# Case Study: A Three-Helix Minibinder against a Probable Brix Domain-Containing Ribosomal Biogenesis Protein from Euryarchaeota

Target sequence: MQRQFQHVSMMLISTSRRPSTRTRSFVKELLGVIPLSFYITRGKKSIEELKDIAVLKGCRRLMIVESKDGNPSALSFMYVDKKDWKWIGVIDINVSLRREMKIHFNESLIDEDIRFFIKGEKDEEFEFIKDMFYCDDYEEDLDSSVIVWDGSFINFSRVDISKELIGPKLKILSWKRSY

Starting binder sequence: MRRYTRRQAEFRFLYLYSRYQLLREDADRDPEGRAEFERLLRELEDFFARAGPEYRRRFEAWTR

The predicted pose of the binder on its target:
């Protein structure tokens, strides 16, 4: 059961309490572009309870999607492992959903061997995004989901089908590492 | 009917479970949301038929 994919992220995604419909739609789009991600309803669970679920399910990351005024507003990332867990960063965002741009995204995910890569100019922000999403540097000729970093936006694509961007578009407003 | 390898079934289970969690709160808000949720329920039944009964039991345990 161990040793599936080098650098394939196991990620639990949840939200702040009482997520809006728009926030749930955003999470649904993230599930379609982040390999091996899954969602647990926040409900009345504490962050510690969500962390315990992430550990039990073998995740390397926990992501909390925060909302402000009914919109996704930030991504908070936790490092998770059987012996240790800690907050590692936050990205303040403004989100454009693909459904709002009238781009249809196939909701069926069939790929067992999909890689998760990032490409773009390798600056400090690039390295931070790579670390938060737990992905690797882009490699050609592999079926993959790819973060396309353009200096201002996080976009997603599937390299094996087209050059078109899919999933949500995230404008980075600010970011910081956490203690 | 196409069978899943264990690895395929594990990935699809996570995906379907997540969509169930996201969609069930919104299913009764409008006809489009309900239609999407009903399609998901059919996808789940098809998955259980292809993947085996242990996945249905796990799904039920996870949704309790």
């Amino acid at each position: 059961m161990q040793r599936q994919f080098q650098h394939v992220s196991m990620m639990l995604i949840s939200t702040s309490r009482r997520p809006s419909t728009r926030t749930r739609s955003f999470v649904k789009e993230l599930l379609g572009v982040i390999p091996l991600s899954f969602y647990i309803t926040r409900g009345k669970k504490s962050i510690e309870e969500l962390k315990d679920i992430a550990v039990l399910k073998g995740c390397r990351r926990l992501m909390i999607v925060e909302s402000k005024d009914g919109n996704p507003s930030a991504l908070s990332f936790m490092y998770v492992d059987k012996k240790d867990w800690k907050w590692i960063g936050v990205i303040d965002i403004n989100v454009s959903l693909r459904r709002e741009m009238k781009i249809h995204f196939n909701e069926s995910l069939i790929d067992e061997d999909i890689r998760f890569f990032i490409k773009g100019e390798k600056d400090e922000e690039f390295e931070f995004i790579k670390d938060m999403f737990y992905c690797d540097d882009y490699e050609e000729d592999l079926d993959s989901s790819v973060i396309v970093w353009d200096g201002s936006f996080i976009n997603f694509s599937r390299v094996d089908i087209s050059k078109e961007l899919i999933g949500p578009k995230l404008k980075i407003l600010s970011w910081k590492r956490s203690y | 009917m196409r069978r899943y390898t264990r690895r395929q079934a594990e990935f699809r289970f996570l995906y379907l479970y997540s969509r169930y969690q996201l969609l069930r709160e919104d299913a009764d808000r409008d006809p489009e949301g309900r239609a999407e949720f009903e399609r998901l329920l059919r996808e789940l039944e098809d998955f259980f038929a292809r993947a085996g009964p242990e996945y249905r039991r796990r799904f039920e345990a996870w949704t309790r």

Both the structures and the outcomes below are computed by a structure prediction model, not measured, and real binding may differ.

## Ser18→Phe

This candidate carries one mutation, Ser18→Phe, on binder helix 1. By the model, it is far less likely to bind than the starting design, which stays the incumbent. Ser18 packs against Phe38 and Tyr39 of the target, and its side chain hydrogen-bonds to the backbone of Tyr39. For Phe18 the model offers no reliable placement, so its new contacts cannot be read. A likely reason is that Phe is much bulkier than Ser and has no polar group to replace the lost hydrogen bond.

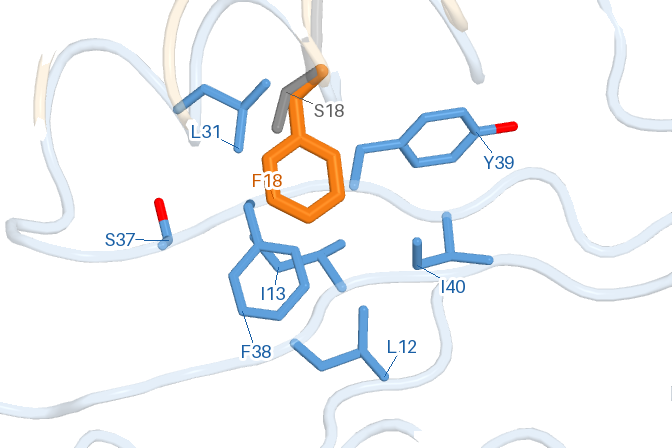
Close-up of Ser18→Phe laid onto the earlier design's pose, with the old side chain gray, the new one orange and target residues, including Phe38 and Tyr39, blue. Here and below, any dashes link polar atoms that lie close in one sampled model; the description keeps to bonds found in a majority of the models.

## Leu22→His

Leu22→His also lies on helix 1. Predicted affinity is much lower, and the starting design remains the incumbent. Leu22 sits among the target's Arg24, Val27, Lys28 and Tyr39, touching all four. His22 has no dependable predicted position. The site probably suits a greasy side chain better than a polar imidazole, which would also sit close to two basic residues.

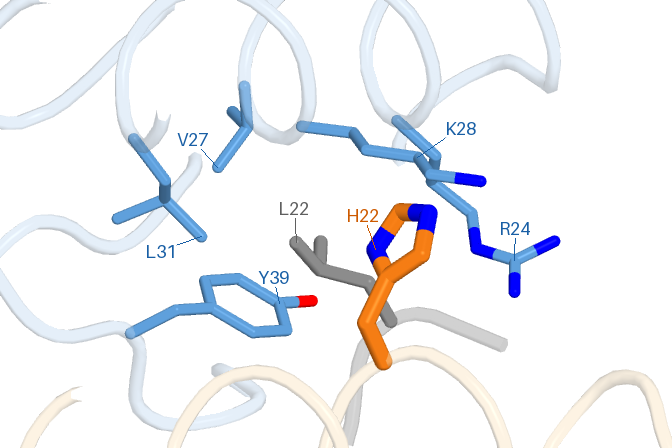
Close-up of Leu22→His with target residues Arg24, Val27, Lys28, Leu31 and Tyr39.

## Phe11→Ile

The mutation here is Phe11→Ile, near the start of helix 1. Predicted binding is improved, and this candidate becomes the incumbent. Phe11 rests on the target's Leu36 and Glu112; Ile11 keeps Leu36 but exchanges the acidic Glu112 for Ile110. The pose shifts too, bringing the binder's Arg12 onto Ile110, Leu14 onto Lys57 and Leu23 onto Lys28. The smaller aliphatic side chain may simply match Leu36 and Ile110 better.

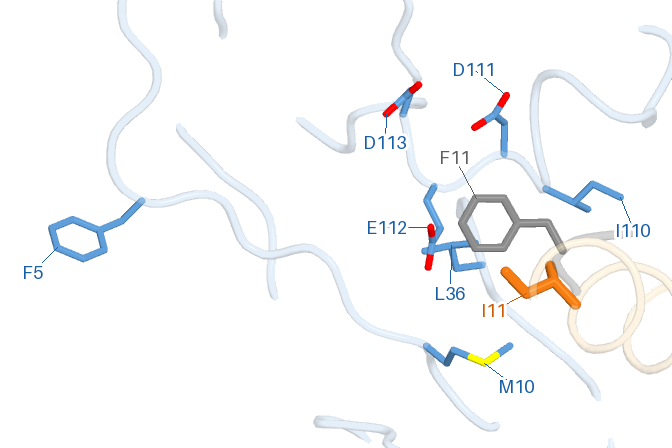
Close-up of Phe11→Ile with target residues including Leu36, Ile110 and Glu112.

## Arg7→Ala/Ser18→His/Asp26→Glu/Glu36→Tyr

Three of these mutations are on helix 1 and Glu36→Tyr is on helix 2. Together they make the candidate far less likely to bind, by the model, and the incumbent is kept. Arg7 loses its salt bridge with the target's Glu112, as Ala7 makes no lasting contact. His18 hydrogen-bonds to the backbone of Leu31 and Leu36 instead of Tyr39. Glu26 pairs with Lys28 rather than Arg24, while Tyr36 gives up a salt bridge with Lys28 for marginal contact near Glu107. The binder adopts a different pose, and the lost charge pairs may contribute, but no single mutation can be blamed.

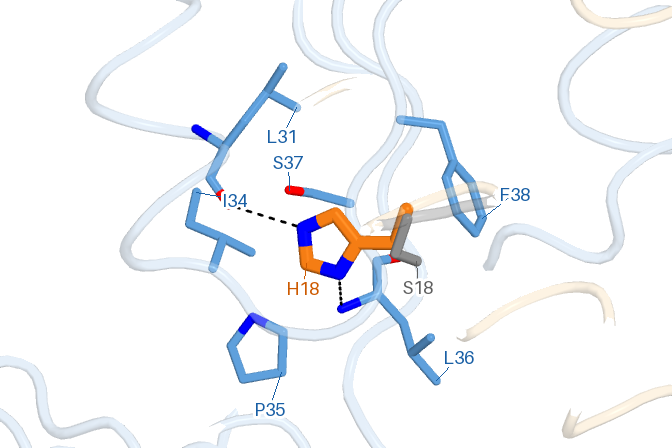
Close-up of Ser18→His, the old binder laid onto the new pose, with target residues Leu31 and Ile34 to Phe38.

## Arg12→Ala/Tyr15→His/Tyr17→Arg/Gln21→Ile

All four mutations fall on helix 1. Predicted binding is reduced, so the incumbent stands. Ala12 still touches the target's Ile110, and His15 even adds Leu31, Phe105 and a hydrogen bond to the backbone of Ser37. The other two positions lose ground: Arg17 no longer packs on Ile40, and Ile21 stays on Tyr39 without the hydrogen bond Gln21 makes to Thr41. Arg17 perhaps suffers because a charged side chain is a poor partner for Ile40, though the group's effects cannot be separated.

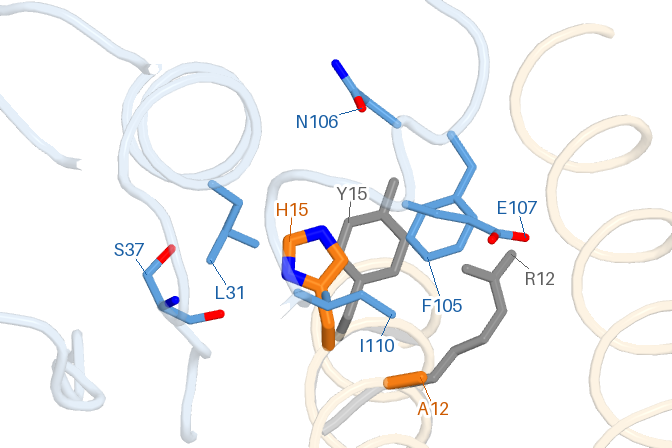
Close-up of Tyr15→His and Arg12→Ala with target residues including Leu31, Phe105 and Ile110.

## Arg12→Ala/Tyr15→Phe/Tyr17→Ser/Glu25→Arg

This set again lies wholly on helix 1. The model expects much weaker binding, and the incumbent does not change. Before mutation, Arg12 and Tyr15 pack on the target's Ile110, Tyr17 on Ile40 and Glu25 on Arg24. None of the replacements is placed with confidence. Arg25 would put a positive charge beside Arg24, a plausible source of repulsion, but the shared outcome does not isolate it.

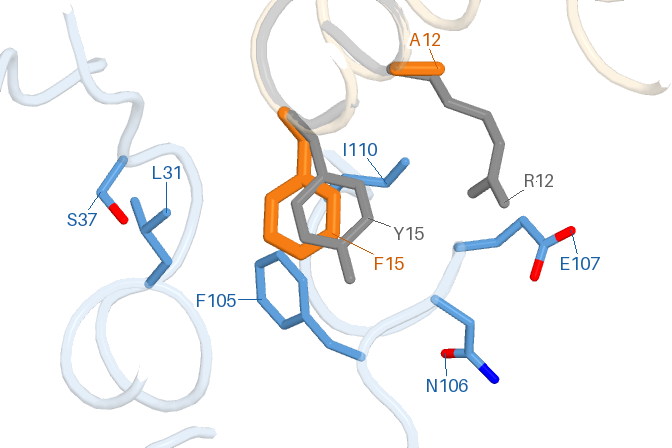
Close-up of Tyr15→Phe and Arg12→Ala laid onto the earlier design's pose, with target residues including Leu31, Phe105 and Ile110.

## Arg19→Phe/Glu25→Ala/Ala49→Glu

Two mutations are on helix 1 and Ala49→Glu is on helix 2. Predicted affinity is higher, and this candidate takes over as the incumbent. Arg19 has no lasting target contact, whereas Phe19 covers Lys28 and Leu31. Ala25 still touches Arg24, as Glu25 does, and position 49 is clear of the target both before and after. The new hydrophobic contact at Phe19 is the most visible change and may help, though the three mutations were not tested apart.

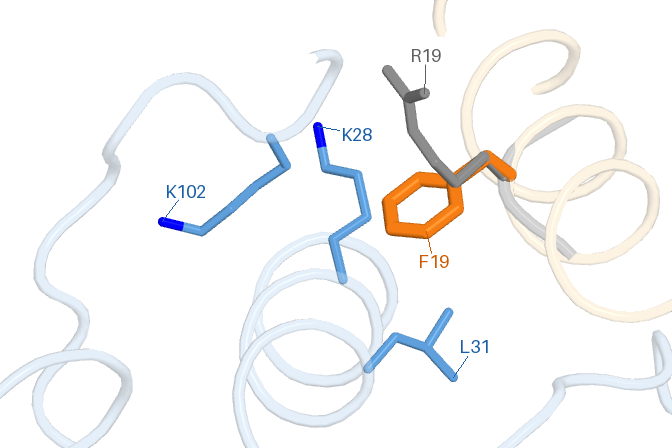
Close-up of Arg19→Phe with target residues Lys28, Leu31 and Lys102.

## Phe19→Tyr/Ala25→Glu/Leu40→Met

Here positions 19 and 25 of helix 1 change along with Leu40 of helix 2. The candidate is less likely to bind, by the model, and is not carried forward. Tyr19 keeps Phe19's contacts with the target's Lys28 and Leu31, and Glu25 forms a salt bridge with Arg24. Met40, however, loses Leu40's contact with Ile103. The pose also shifts, costing Ile11 and Arg12 their contact with Ile110 and Leu14 its contact with Lys57. Those losses may outweigh the added charge pair.

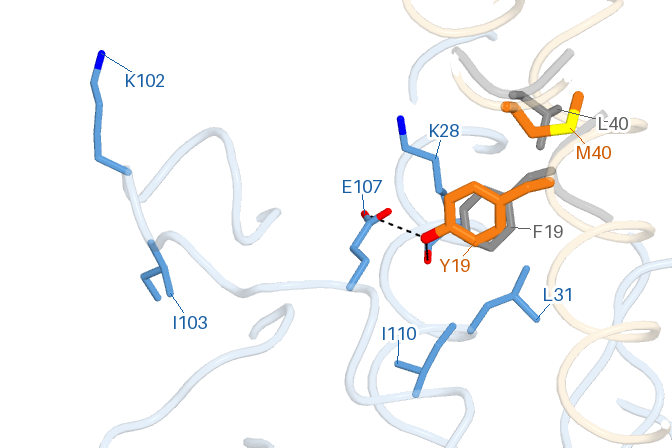
Close-up of Phe19→Tyr and Leu40→Met with target residues including Lys28, Leu31 and Ile103.

## Arg7→Lys/Leu16→Gln/Leu23→Phe

These three mutations are spread along helix 1. Predicted binding is essentially unchanged, and the incumbent is retained. Lys7 preserves the salt bridge with the target's Glu112 and adds contact with His7. Position 16 has no steady contact in either version, and Phe23 stays on Lys28 as Leu23 does. Elsewhere, Tyr15 gains backbone-directed hydrogen bonds, while Leu14 loses Met10 and Lys57 and Glu36 loses its salt bridge with Lys28. Keeping the positive charge at position 7 probably helps this set hold level.

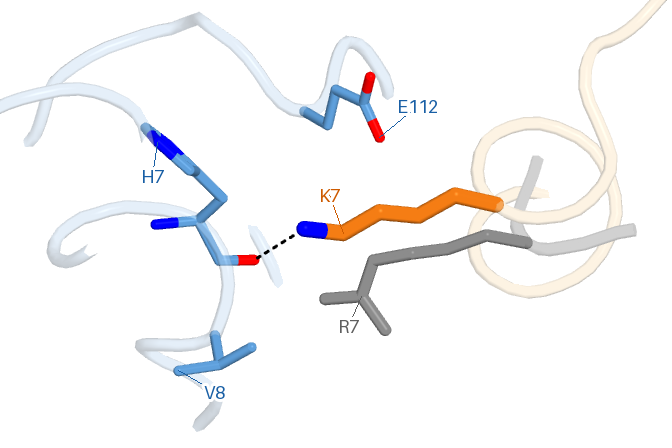
Close-up of Arg7→Lys with target residues His7, Val8 and Glu112.

## Phe19→Trp/Leu22→Phe/Leu23→Met

Three nearby helix 1 side chains change together. Predicted affinity falls sharply, leaving the incumbent in place. Trp19 holds the target's Lys28 and reaches Ile103 and Phe105, but gives up Leu31. Phe22 keeps all of Leu22's contacts and adds Leu31; Met23 swaps Lys28 for Ile103. The pose shifts, and Ile11 loses Ile110, Leu14 loses Lys57 and Ala25 loses Arg24. Extra bulk at positions 19 and 22 may force this movement, since the local contacts alone look no poorer.

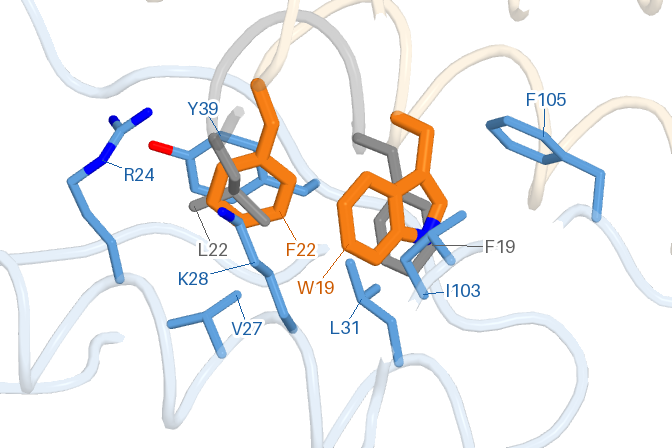
Close-up of Leu22→Phe and Phe19→Trp with target residues including Lys28, Leu31, Tyr39 and Phe105.

## Arg7→Ala/Leu16→Ser/Leu22→Phe

All three mutations are on helix 1. By the model, the candidate is much less likely to bind, and the incumbent remains. Ala7 drops the salt bridge with the target's Glu112. Ser16, like Leu16, has no steady contact. Phe22 retains Arg24, Val27, Lys28 and Tyr39 and adds Leu31, yet the pose shifts and Ile11 and Ala25 lose Ile110 and Arg24. Losing the charge pair at position 7 is a reasonable suspect, but so is the larger Phe22.

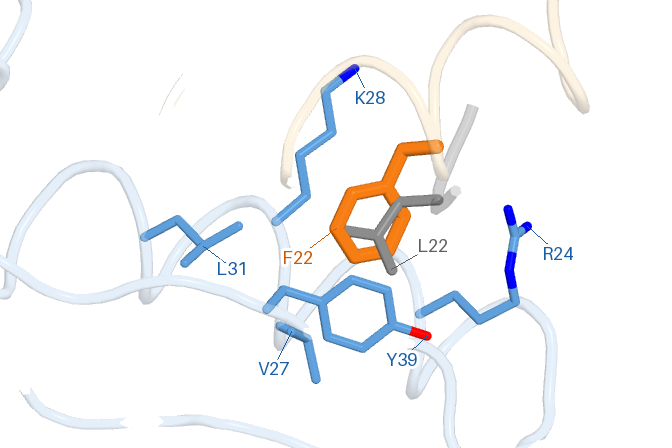
Close-up of Leu22→Phe with target residues Arg24, Val27, Lys28, Leu31 and Tyr39.

## Gln8→Glu/Asp30→Ser/Arg39→Ala/Glu43→Pro

The mutations span helix 1, the following loop and, for the last two, helix 2. Predicted binding is improved, and this candidate becomes the incumbent. The contacts do not readily explain why. Positions 8 and 30 never touch the target steadily, Ala39 gives up Arg39's contact with Ile103, and Pro43 loses only a marginal brush with Phe105. Trp62 also leaves Lys57, while Phe19 gains Phe105, an aromatic pairing that may compensate in part.

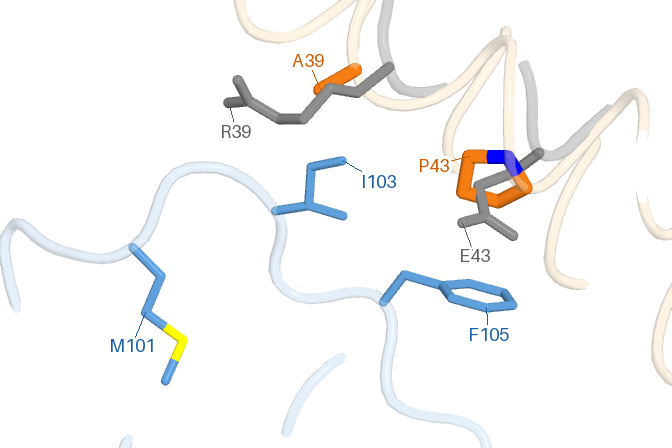
Close-up of Glu43→Pro and Arg39→Ala with target residues Met101, Ile103 and Phe105.

## Ser18→Ala/Phe19→Tyr/Arg29→Tyr

Two helix 1 mutations are joined by Arg29→Tyr in the loop after it. The model predicts far weaker binding, so the incumbent holds. Ala18 still packs on the target's Phe38 and Tyr39 but cannot make Ser18's hydrogen bond to the Tyr39 backbone. Tyr19 loses Phe105, and Asp26 loses Thr21. Tyr29 removes a positive charge near Arg24 without forming a steady contact. The missing hydrogen bond at position 18 is a likely contributor, not a proven one.

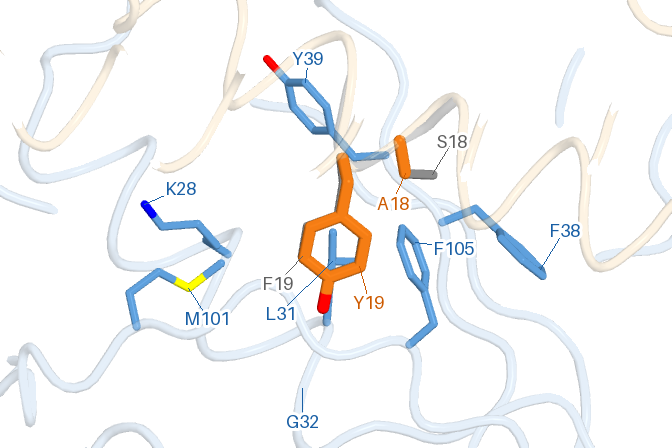
Close-up of Phe19→Tyr and Ser18→Ala with target residues including Lys28, Phe38, Tyr39 and Phe105.

## Ile11→Leu/Leu14→Trp/Arg29→Ser

Positions 11 and 14 are on helix 1, and 29 is in the loop. Predicted affinity is about the same, and the incumbent is not replaced. Leu11 keeps the target's Leu36 and Ile110, trading Phe38 and Glu112 for Val8. Trp14 holds Phe38 and Lys57 and adds Ile40. Ser29 removes the like charge near Arg24. Hydrophobic character is conserved at both helix positions, which may be why little changes.

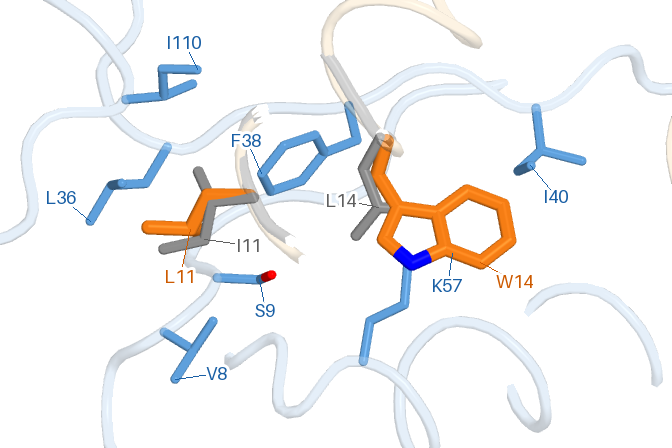
Close-up of Ile11→Leu and Leu14→Trp with target residues including Val8, Leu36, Phe38, Lys57 and Ile110.

## Arg12→Asn/Tyr15→Phe/Leu22→Met/Glu36→Trp

Three helix 1 mutations are combined with one on helix 2. Predicted binding is greatly reduced, and the incumbent is kept. In it, Arg12 pairs with the target's Glu107, Tyr15 packs on Phe105 and Ile110 while hydrogen-bonding to the backbone of Leu31 and Asn106, Leu22 fills its usual site, and Glu36 pairs with Lys28. No replacement has a confident position. Asn12 and Trp36 cannot supply the lost charges, nor Phe15 the hydroxyl, which may matter jointly.

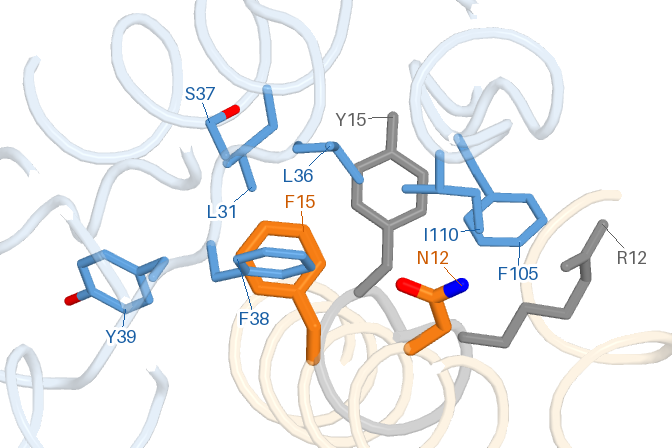
Close-up of Tyr15→Phe and Arg12→Asn laid onto the earlier design's pose, with target residues including Leu31, Phe105 and Ile110.

## Phe19→Arg/Gln21→Ala/Arg29→Asp/Glu36→Arg

These mutations touch helix 1, the loop and helix 2. The candidate is far less likely to bind, by the model, and the incumbent stays. Arg19 abandons the target's Lys28, Leu31 and Phe105 for slight contact with Ile103 and His104. Ala21 loses the hydrogen bonds to Tyr39 and Thr41, and neither Asp29 nor Arg36 finds a steady partner. Arg is a poor fit beside basic Lys28, which may explain part of the loss at positions 19 and 36.

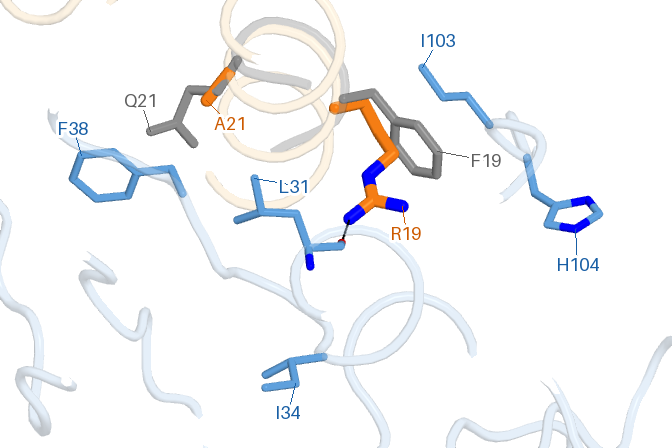
Close-up of Phe19→Arg and Gln21→Ala, the old binder laid onto the new pose, with target residues including Leu31, Phe38 and Ile103.

## The Overall Best Design

The overall best is the incumbent that arose with Gln8→Glu/Asp30→Ser/Arg39→Ala/Glu43→Pro. It also carries Phe11→Ile and Arg19→Phe/Glu25→Ala/Ala49→Glu, and its predicted binding is far better than that of the starting design.

Final binder sequence: MRRYTRREAEIRFLYLYSFYQLLRADADRSPEGRAEFEALLRPLEDFFERAGPEYRRRFEAWTR

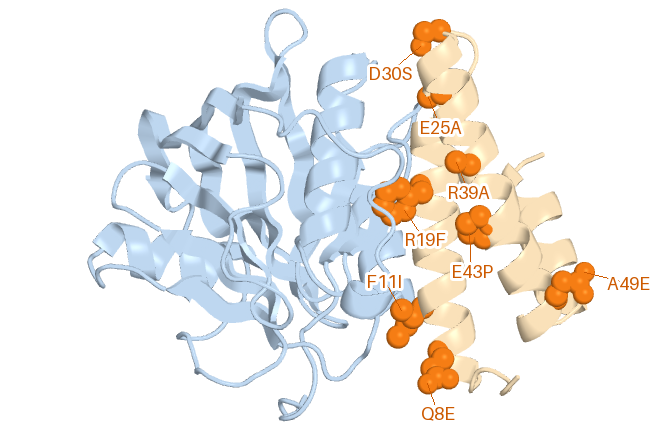
The whole final complex, with the target pale blue, the binder pale orange and the side chains that differ from the start shown as orange spheres.

## What This Target Wants from a Binder

The predictions favor a binder whose helix 1 carries most of the interface. At position 11, a medium-sized aliphatic side chain suits Leu36 and Ile110: Ile improves on Phe, and Leu appears equivalent in a group. Position 14 also wants a hydrophobic side chain, Leu or possibly Trp. At position 22, Leu is favored; His fails alone, while Phe and Met appear only in losing groups.

Position 18 favors small, polar Ser, which reaches the Tyr39 backbone. Phe there fails alone, and Ala and His do poorly in company. Phe is the best-supported choice at position 19, with Tyr, Trp and Arg less certain because each was tested only alongside other mutations. Tyr15, Tyr17 and Gln21 are likewise best kept, on similarly shared evidence.

Charge should complement the target. A basic residue at position 7 faces Glu112, and Arg12 can pair with Glu107. Glu36 can pair with Lys28, although one group lost that bridge without a predicted penalty. Near Arg24 and Lys28, added positive charge is best avoided.